Scientist: The target is a Pseudomonadota protein of the glyoxalase/bleomycin resistance protein/dioxygenase superfamily: MATNPAPADCRMTRSASYFLVDDVFATAEFYRDVLGFTFDEFFGVPPSFVMVQRDDVTIMFRQVRPPRAAVARPNSTIMDETFDTYIHVSNVDQLAAELRAKKADIVEGPVDRIYDMRELLVRDCNGYVIAFGQG

The starting binder is a nanobody: QVQLVESGGGLVQPGGSLRLSCAASGFTFSDLVLNWYRQVPGQGLEWVTSITRDGMKYYADSVKGRFTVSRDNPKSTVSLQMNSLKPEDTGVYYCMAYKHGNGEDQHWGQGTQVTVSS

In silico complex, binder last:
Amino acid sequence: MATNPAPADCRMTRSASYFLVDDVFATAEFYRDVLGFTFDEFFGVPPSFVMVQRDDVTIMFRQVRPPRAAVARPNSTIMDETFDTYIHVSNVDQLAAELRAKKADIVEGPVDRIYDMRELLVRDCNGYVIAFGQG
Amino acid sequence: QVQLVESGGGLVQPGGSLRLSCAASGFTFSDLVLNWYRQVPGQGLEWVTSITRDGMKYYADSVKGRFTVSRDNPKSTVSLQMNSLKPEDTGVYYCMAYKHGNGEDQHWGQGTQVTVSS
Repeated sequence: MATNPAPADCRMTRSASYFLVDDVFATAEFYRDVLGFTFDEFFGVPPSFVMVQRDDVTIMFRQVRPPRAAVARPNSTIMDETFDTYIHVSNVDQLAAELRAKKADIVEGPVDRIYDMRELLVRDCNGYVIAFGQG
Repeated sequence: QVQLVESGGGLVQPGGSLRLSCAASGFTFSDLVLNWYRQVPGQGLEWVTSITRDGMKYYADSVKGRFTVSRDNPKSTVSLQMNSLKPEDTGVYYCMAYKHGNGEDQHWGQGTQVTVSS
């Protein structure tokens, strides 16, 4: 049997969500203290951008500045039963226990979905909803 | 009614020091992010430093190592210690505060003049 040709050299590997927030300091602290992320430094003058990380997951936040009146616009402000980003996790039940201990705002779950994922939905300090899924 | 009042400005020779203070009223002070900005002649408003609710401190590159921000929650004050002052530090220094999590609702003081001149 002949071997198939090798895949293309460019492989997509990871994604990172990018959210607008009203206070980048407060957001970074929430992700550290409640959701178990870490962050290193802020960027911008004044500081207005941060990346938070946990394991292989990165989320980016940028602070909205006047005169722009817009604030965070989570999908849940438009339609029920939505989320703003999806993170695959290895043990969603253990994460739920961790986040309950940190008094996180658990919107739903863990719950088994018909598409073979077990999911936990958590609202952050900006109203964004993060879905954590285990396959 | 929320108010911020800066003090401690003045005339100083290059290489000298000044300590600015900003008194806040009408806030829950411990909840504030506190900031210093300056208006330098011929330039726009320039961010100088921030101190968060939890006491993390951030500085503009032009002032790192020379300026130190601090807060005194019991006295409802934020301070800016300015050392090794240069003529380019001359300007009107403004205190700005917003409540943690609410960065669009900014409150500004009236400013205090700092002049660095021989």

With residues numbered sequentially along each chain, not by an antibody scheme, where does it sit?

Colleague: On a site with a hydrophobic part and an acidic part. Binder Val33, Ser50, Thr52 and Tyr58 gather around target Phe25, while framework Trp47 lies against target Val45, Pro46 and Pro47. CDR2 also reaches Glu29 and Arg32 on a target helix, and CDR3 runs along a target loop carrying Asp22 and Asp23. All structures and binding effects here are computed and would need confirming by experiment.

Scientist: In the first trial, is binding preserved, improved or reduced following Arg53Lys/Asn102Arg?

Colleague: Reduced, by prediction. Arg53 in CDR2 forms a salt bridge with target Glu29, while Asn102 in CDR3 only grazes target Asp22 and Asp23. Extra positive charge looks suited to those acids, but the variant has no reliable placement, so contacts cannot explain the loss. The starting design remains our template, the best so far, on which each trial builds.

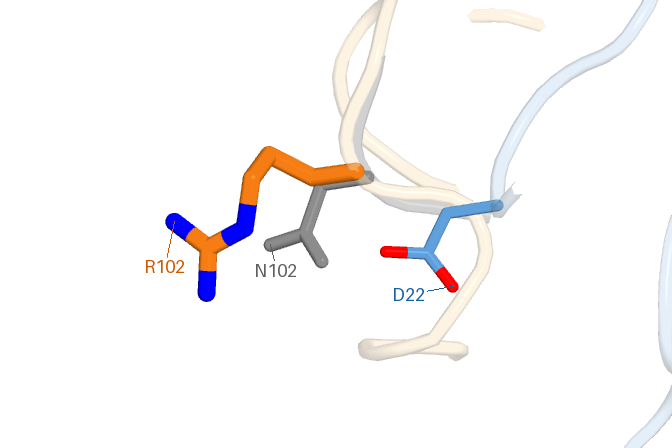
Asn102Arg is shown near target Asp22, with the old side chain gray, the new one orange and the target blue. In every panel, a dashed line is a polar contact in that particular model; a bond that most other predictions lack is treated as absent in the text.

Scientist: Is Tyr98Phe/Gly101Arg neutral as far as binding goes?

Colleague: No, it's predicted to be highly detrimental. In the template's CDR3, Tyr98 rests against target Asp23, and the Gly101 backbone hydrogen-bonds to that same residue. The variant's position is uncertain. Removing the hydroxyl or replacing a flexible glycine could each disturb that fit.

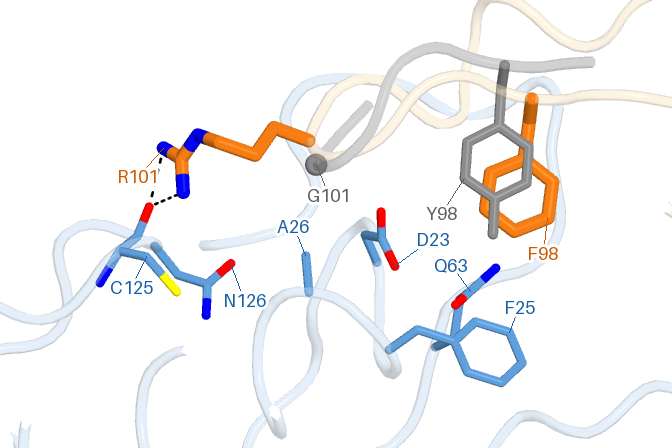
Tyr98Phe/Gly101Arg is shown with target residues including Asp23, Phe25, Ala26 and Gln63.

Scientist: Is binding gained or reduced with Val33Ile/Lys99Arg?

Colleague: Reduced, in the model. Val33 in CDR1 touches target Phe25, and Lys99 in CDR3 hardly reaches target Asp23. Isoleucine might crowd the aromatic ring, but no dependable structure shows it, and either mutation could be responsible.

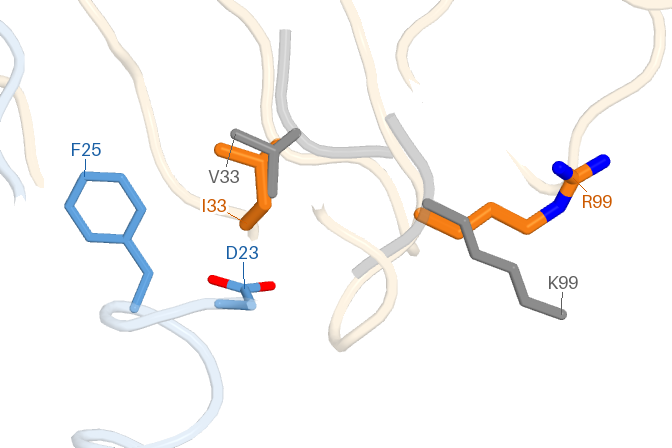
Val33Ile/Lys99Arg is shown with target Asp23 and Phe25.

Scientist: Does Glu104Asp/Gln106Lys preserve, improve or reduce binding?

Colleague: It reduces predicted binding. Binder Glu104 lies against target Asp22 and makes a backbone hydrogen bond to it despite their like charges, while binder Gln106 just brushes target Pro66. The shorter aspartate might hold its charge less comfortably, though the new contacts are unresolved and the lysine could matter too.

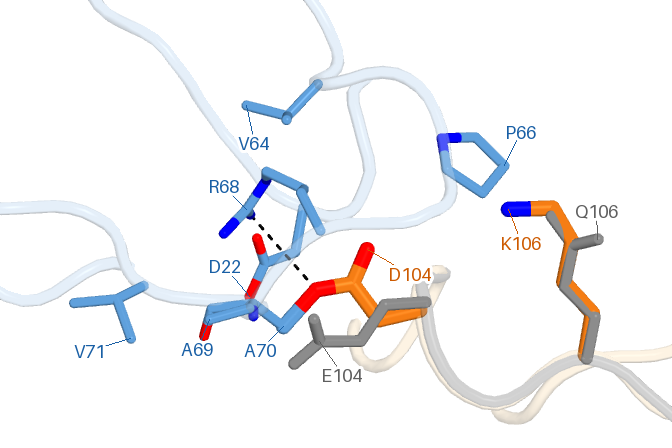
Glu104Asp/Gln106Lys is shown with target residues including Asp22, Pro66, Arg68 and Ala69.

Scientist: Is Arg53Tyr/Gly103Lys a neutral change?

Colleague: No, computed binding falls sharply. Tyrosine cannot reproduce the salt bridge from binder Arg53 to target Glu29, and lysine adds a long side chain where binder Gly103 hydrogen-bonds through its backbone to target Asp22. Without a trustworthy arrangement for the variant, the cause stays open.

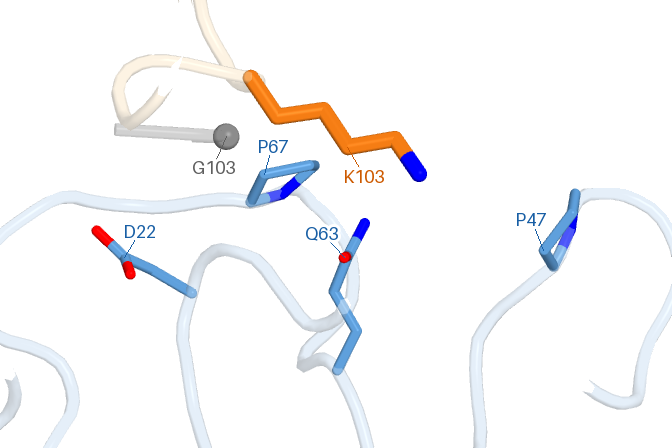
Gly103Lys is shown with target Asp22, Pro47, Gln63 and Pro67.

Scientist: Do we gain or lose binding with Thr52Ser/Asn102Asp?

Colleague: The prediction is a large loss, with no clear binding position. Binder Thr52 leans on target Phe25, and serine offers one less methyl group. Aspartate at binder position 102 adds negative charge near target Asp22 and Asp23. Poorer packing and repulsion are both plausible.

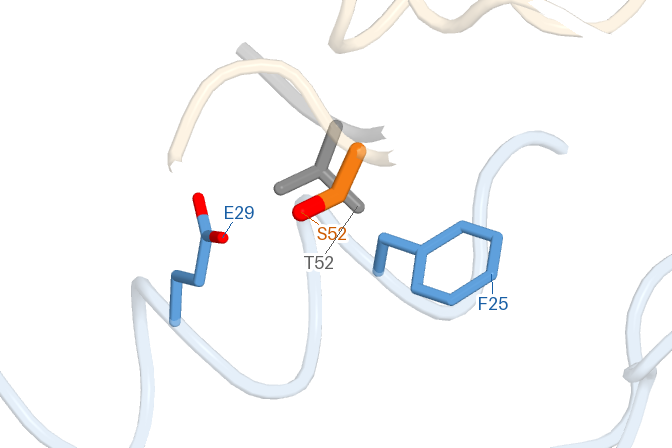
Thr52Ser is shown with target Phe25 and Glu29.

Scientist: Is binding preserved, improved or reduced following Ser50Asn alone?

Colleague: Reduced, as modelled. Ser50 in CDR2 sits against target Phe25. The asparagine variant cannot be placed with confidence, but I infer that a larger polar group fits poorly beside that ring. The template is still the starting design.

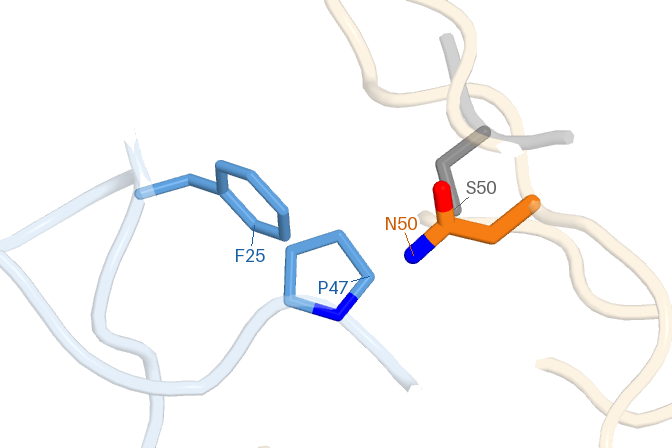
Ser50Asn is shown with target Phe25 and Pro47.

Scientist: Is Tyr58Phe/Gly103Arg neutral for binding?

Colleague: No, it's predicted to be strongly beneficial, and it becomes the template. Phe58 in CDR2 keeps tyrosine's contacts with target Phe25, Phe42 and Pro47, a hydrophobic patch suited to a plain ring. Arg103 in CDR3 keeps the backbone hydrogen bond to target Asp22 and adds a salt bridge to it. It also hydrogen-bonds to the target backbone at Asp22 and Val64, and lies along Asp22, Gln63 and Pro67.

Elsewhere, binder Met56 reaches target Phe42, binder His100 hydrogen-bonds to target Glu29, and binder Glu104 shifts its packing from target Asp22 to Ala69. The arginine's network is a plausible contributor, but the trial doesn't separate the two mutations.

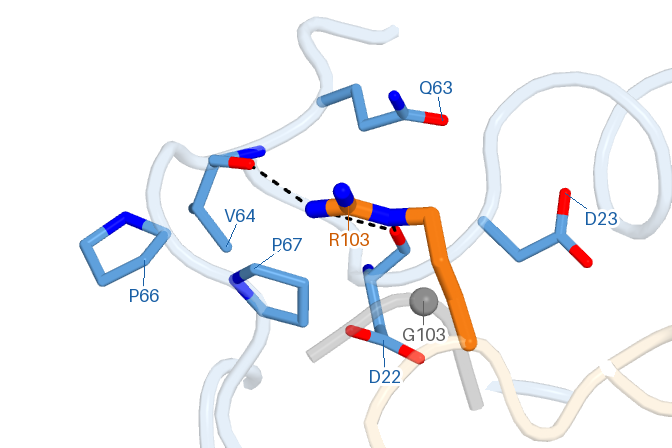
Gly103Arg is shown with target Asp22, Asp23, Gln63, Val64, Pro66 and Pro67.

Scientist: Is binding gained or reduced with Arg53Asn/Arg103Asn?

Colleague: Reduced, by prediction, so the template stands. Binder Asn53 scarcely meets target Glu29. Binder Asn103 keeps the backbone hydrogen bonding with target Asp22 and touches Asp22 and Asp23, but no longer reaches Gln63, Val64 or Pro67. Neither position retains its salt bridge. Binder Gln106 gains contact with target Pro66, while binder Asp54, Met56 and Glu104 lose packing against target Glu29, Phe39 and Arg68, respectively. Lost reach and charge probably contribute, in unknown shares.

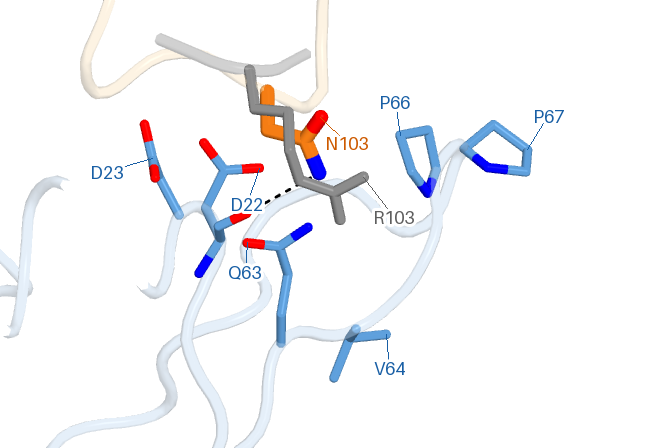
Arg103Asn is shown with target Asp22, Asp23, Gln63, Val64, Pro66 and Pro67.

Scientist: Does Gly101Pro preserve, improve or reduce binding?

Colleague: It greatly reduces expected binding and leaves no well-defined complex. Binder Gly101 uses its backbone to hydrogen-bond to target Asp23. Proline lacks an amide hydrogen and restricts backbone angles, so it probably disrupts that bond or the loop shape supporting it.

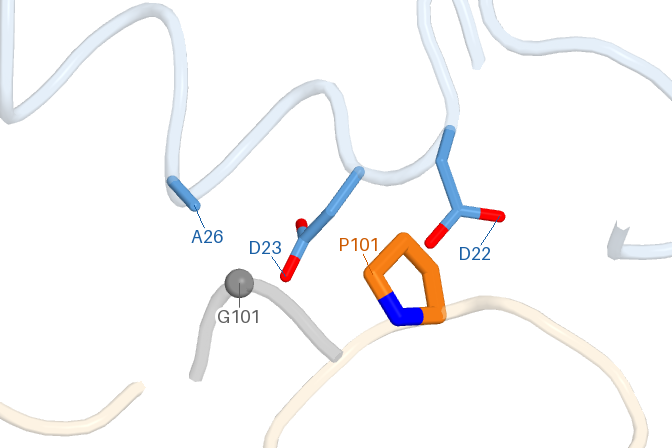
Gly101Pro is laid onto the template's pose beside target Asp22, Asp23 and Ala26.

Scientist: Is Gly101Met/Arg103Gln a neutral change?

Colleague: No, it's very detrimental in the model. Binder Met101 touches target Gln63 instead of bonding to Asp23. Binder Gln103 rests on target Pro66 and Pro67 without arginine's salt bridge or hydrogen bonds. Binder Tyr98 loses target Asp23, and binder His100 loses target Ala26 and Glu29. Binder Arg53 gains a salt bridge to target Asp23, suggesting that the nanobody shifts as CDR3 loses its hold on the acidic loop.

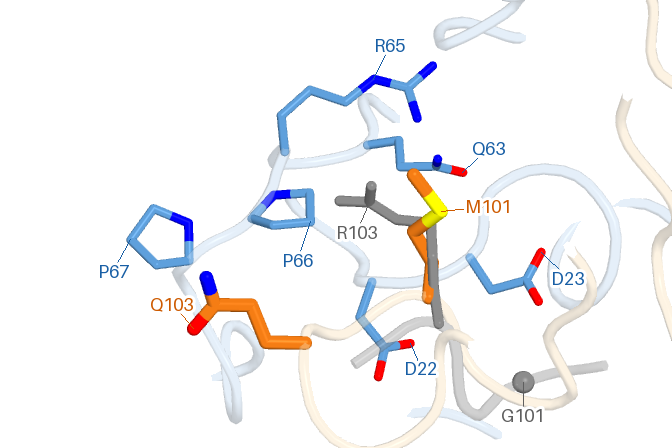
Gly101Met/Arg103Gln is shown with the old binder laid onto the new pose, near target Asp22, Asp23, Gln63, Arg65, Pro66 and Pro67.

Scientist: Is binding gained or reduced with Arg53Lys/Asp54Ser?

Colleague: Gained, by prediction, and both mutations enter the template. Binder Lys53 gives up the salt bridge to target Glu29 and has no lasting target contact. Binder Asp54 pairs with target Arg32 but also sits against the like-charged Glu29, whereas Ser54 hydrogen-bonds to that glutamate. Binder His100 trades its hydrogen bond to target Glu29 for packing. Relieving repulsion may outweigh the lost salt bridges, although neither mutation is tested alone.

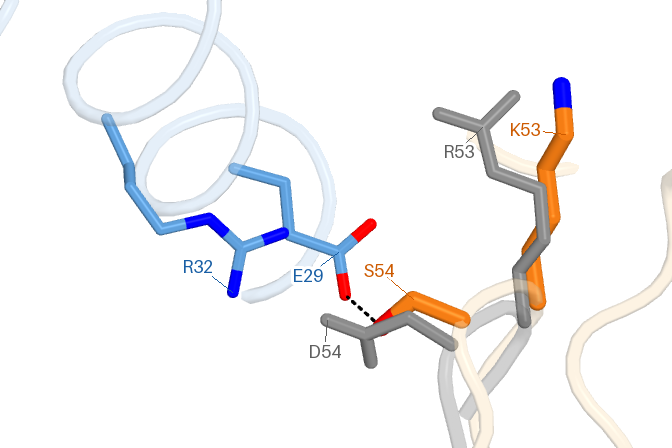
Arg53Lys/Asp54Ser is shown with target Glu29 and Arg32.

Scientist: Is binding preserved, improved or reduced following His100Asp?

Colleague: Reduced, as computed. His100 in CDR3 lies against target Ala26 and Glu29. Aspartate keeps the alanine contact but puts negative charge close to target Asp23 and Glu29, and binder Glu104 loses its backbone hydrogen bond to target Asp22. Repulsion is the likely reason.

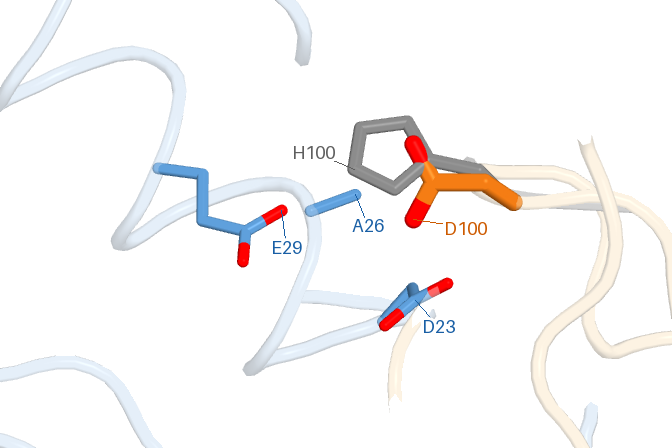
His100Asp is shown with target Asp23, Ala26 and Glu29.

Scientist: Is His100Ser neutral as far as binding goes?

Colleague: No, it's predicted to be beneficial, and it joins the template. Binder Ser100 gives up histidine's packing and only skims target Asp23, Ala26 and Glu29. The gains appear at binder Ser54, which adds packing and a backbone hydrogen bond with target Glu29, plus a hydrogen bond to target Arg32. A small, uncharged residue may let CDR2 settle better against the helix.

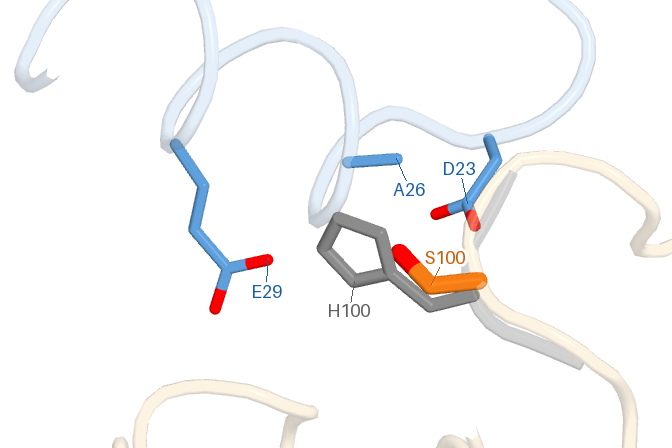
His100Ser is shown with target Asp23, Ala26 and Glu29.

Scientist: Do we gain or lose binding with Phe58Ile/Tyr98Leu?

Colleague: Modelled binding drops steeply, so the template stays. Binder Phe58 meets target Phe25, Phe42 and Pro47, and binder Tyr98 meets target Asp23. Branched aliphatic side chains may not replace those broad rings, but the variant has no convincing placement, and either mutation could account for the loss.

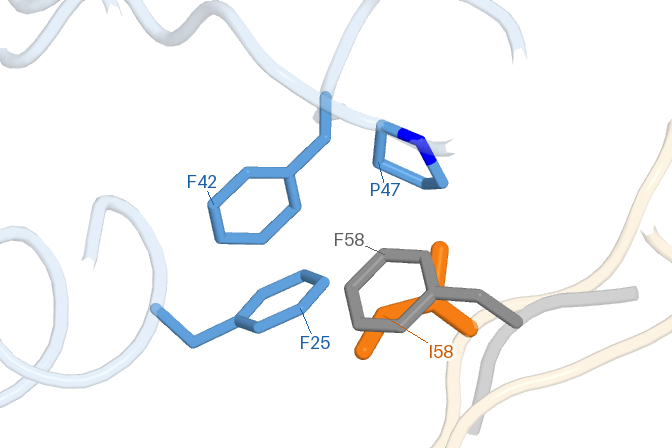
Phe58Ile is shown with target Phe25, Phe42 and Pro47.

Scientist: Which design is best overall?

Colleague: The one carrying Arg53Lys/Asp54Ser/Tyr58Phe/His100Ser/Gly103Arg. Its interface is modelled with confidence, and it is predicted to bind far better than the start.

Its sequence is: QVQLVESGGGLVQPGGSLRLSCAASGFTFSDLVLNWYRQVPGQGLEWVTSITKSGMKFYADSVKGRFTVSRDNPKSTVSLQMNSLKPEDTGVYYCMAYKSGNREDQHWGQGTQVTVSS

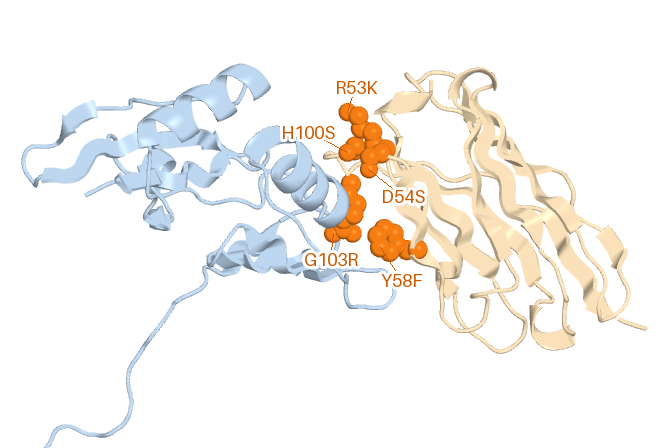
The whole final complex is shown with the target pale blue, the binder pale orange and the side chains that differ from the start as orange spheres.

Scientist: What does this target want from a binder?

Colleague: On the hydrophobic side, the predictions favor an aromatic ring at binder position 58 against target Phe25, Phe42 and Pro47, with compact binder residues Val33, Ser50 and Thr52 around Phe25. Binder Trp47 and Met56 extend that packing, though neither is varied.

At the acidic loop, they favor binder Tyr98 and Gly101 beside target Asp23, and the long, positive Arg103, which pairs with target Asp22 and reaches the Val64 backbone. Binder Glu104 adds backbone bonding to target Asp22 and packing along Pro67 to Ala69. Near target Glu29, they favor small, uncharged polar residues, with serine at binder positions 54 and 100. In that setting, a salt bridge from position 53 appears dispensable.

They disfavor negative charge close to target Glu29, asparagine at binder position 50, replacing Gly101, shorter neutral side chains at 103, and removing both rings at 58 and 98. The evidence is most direct at 50, 100 and 101, where single mutations are tested, while the other preferences rest on paired changes and modelled contacts.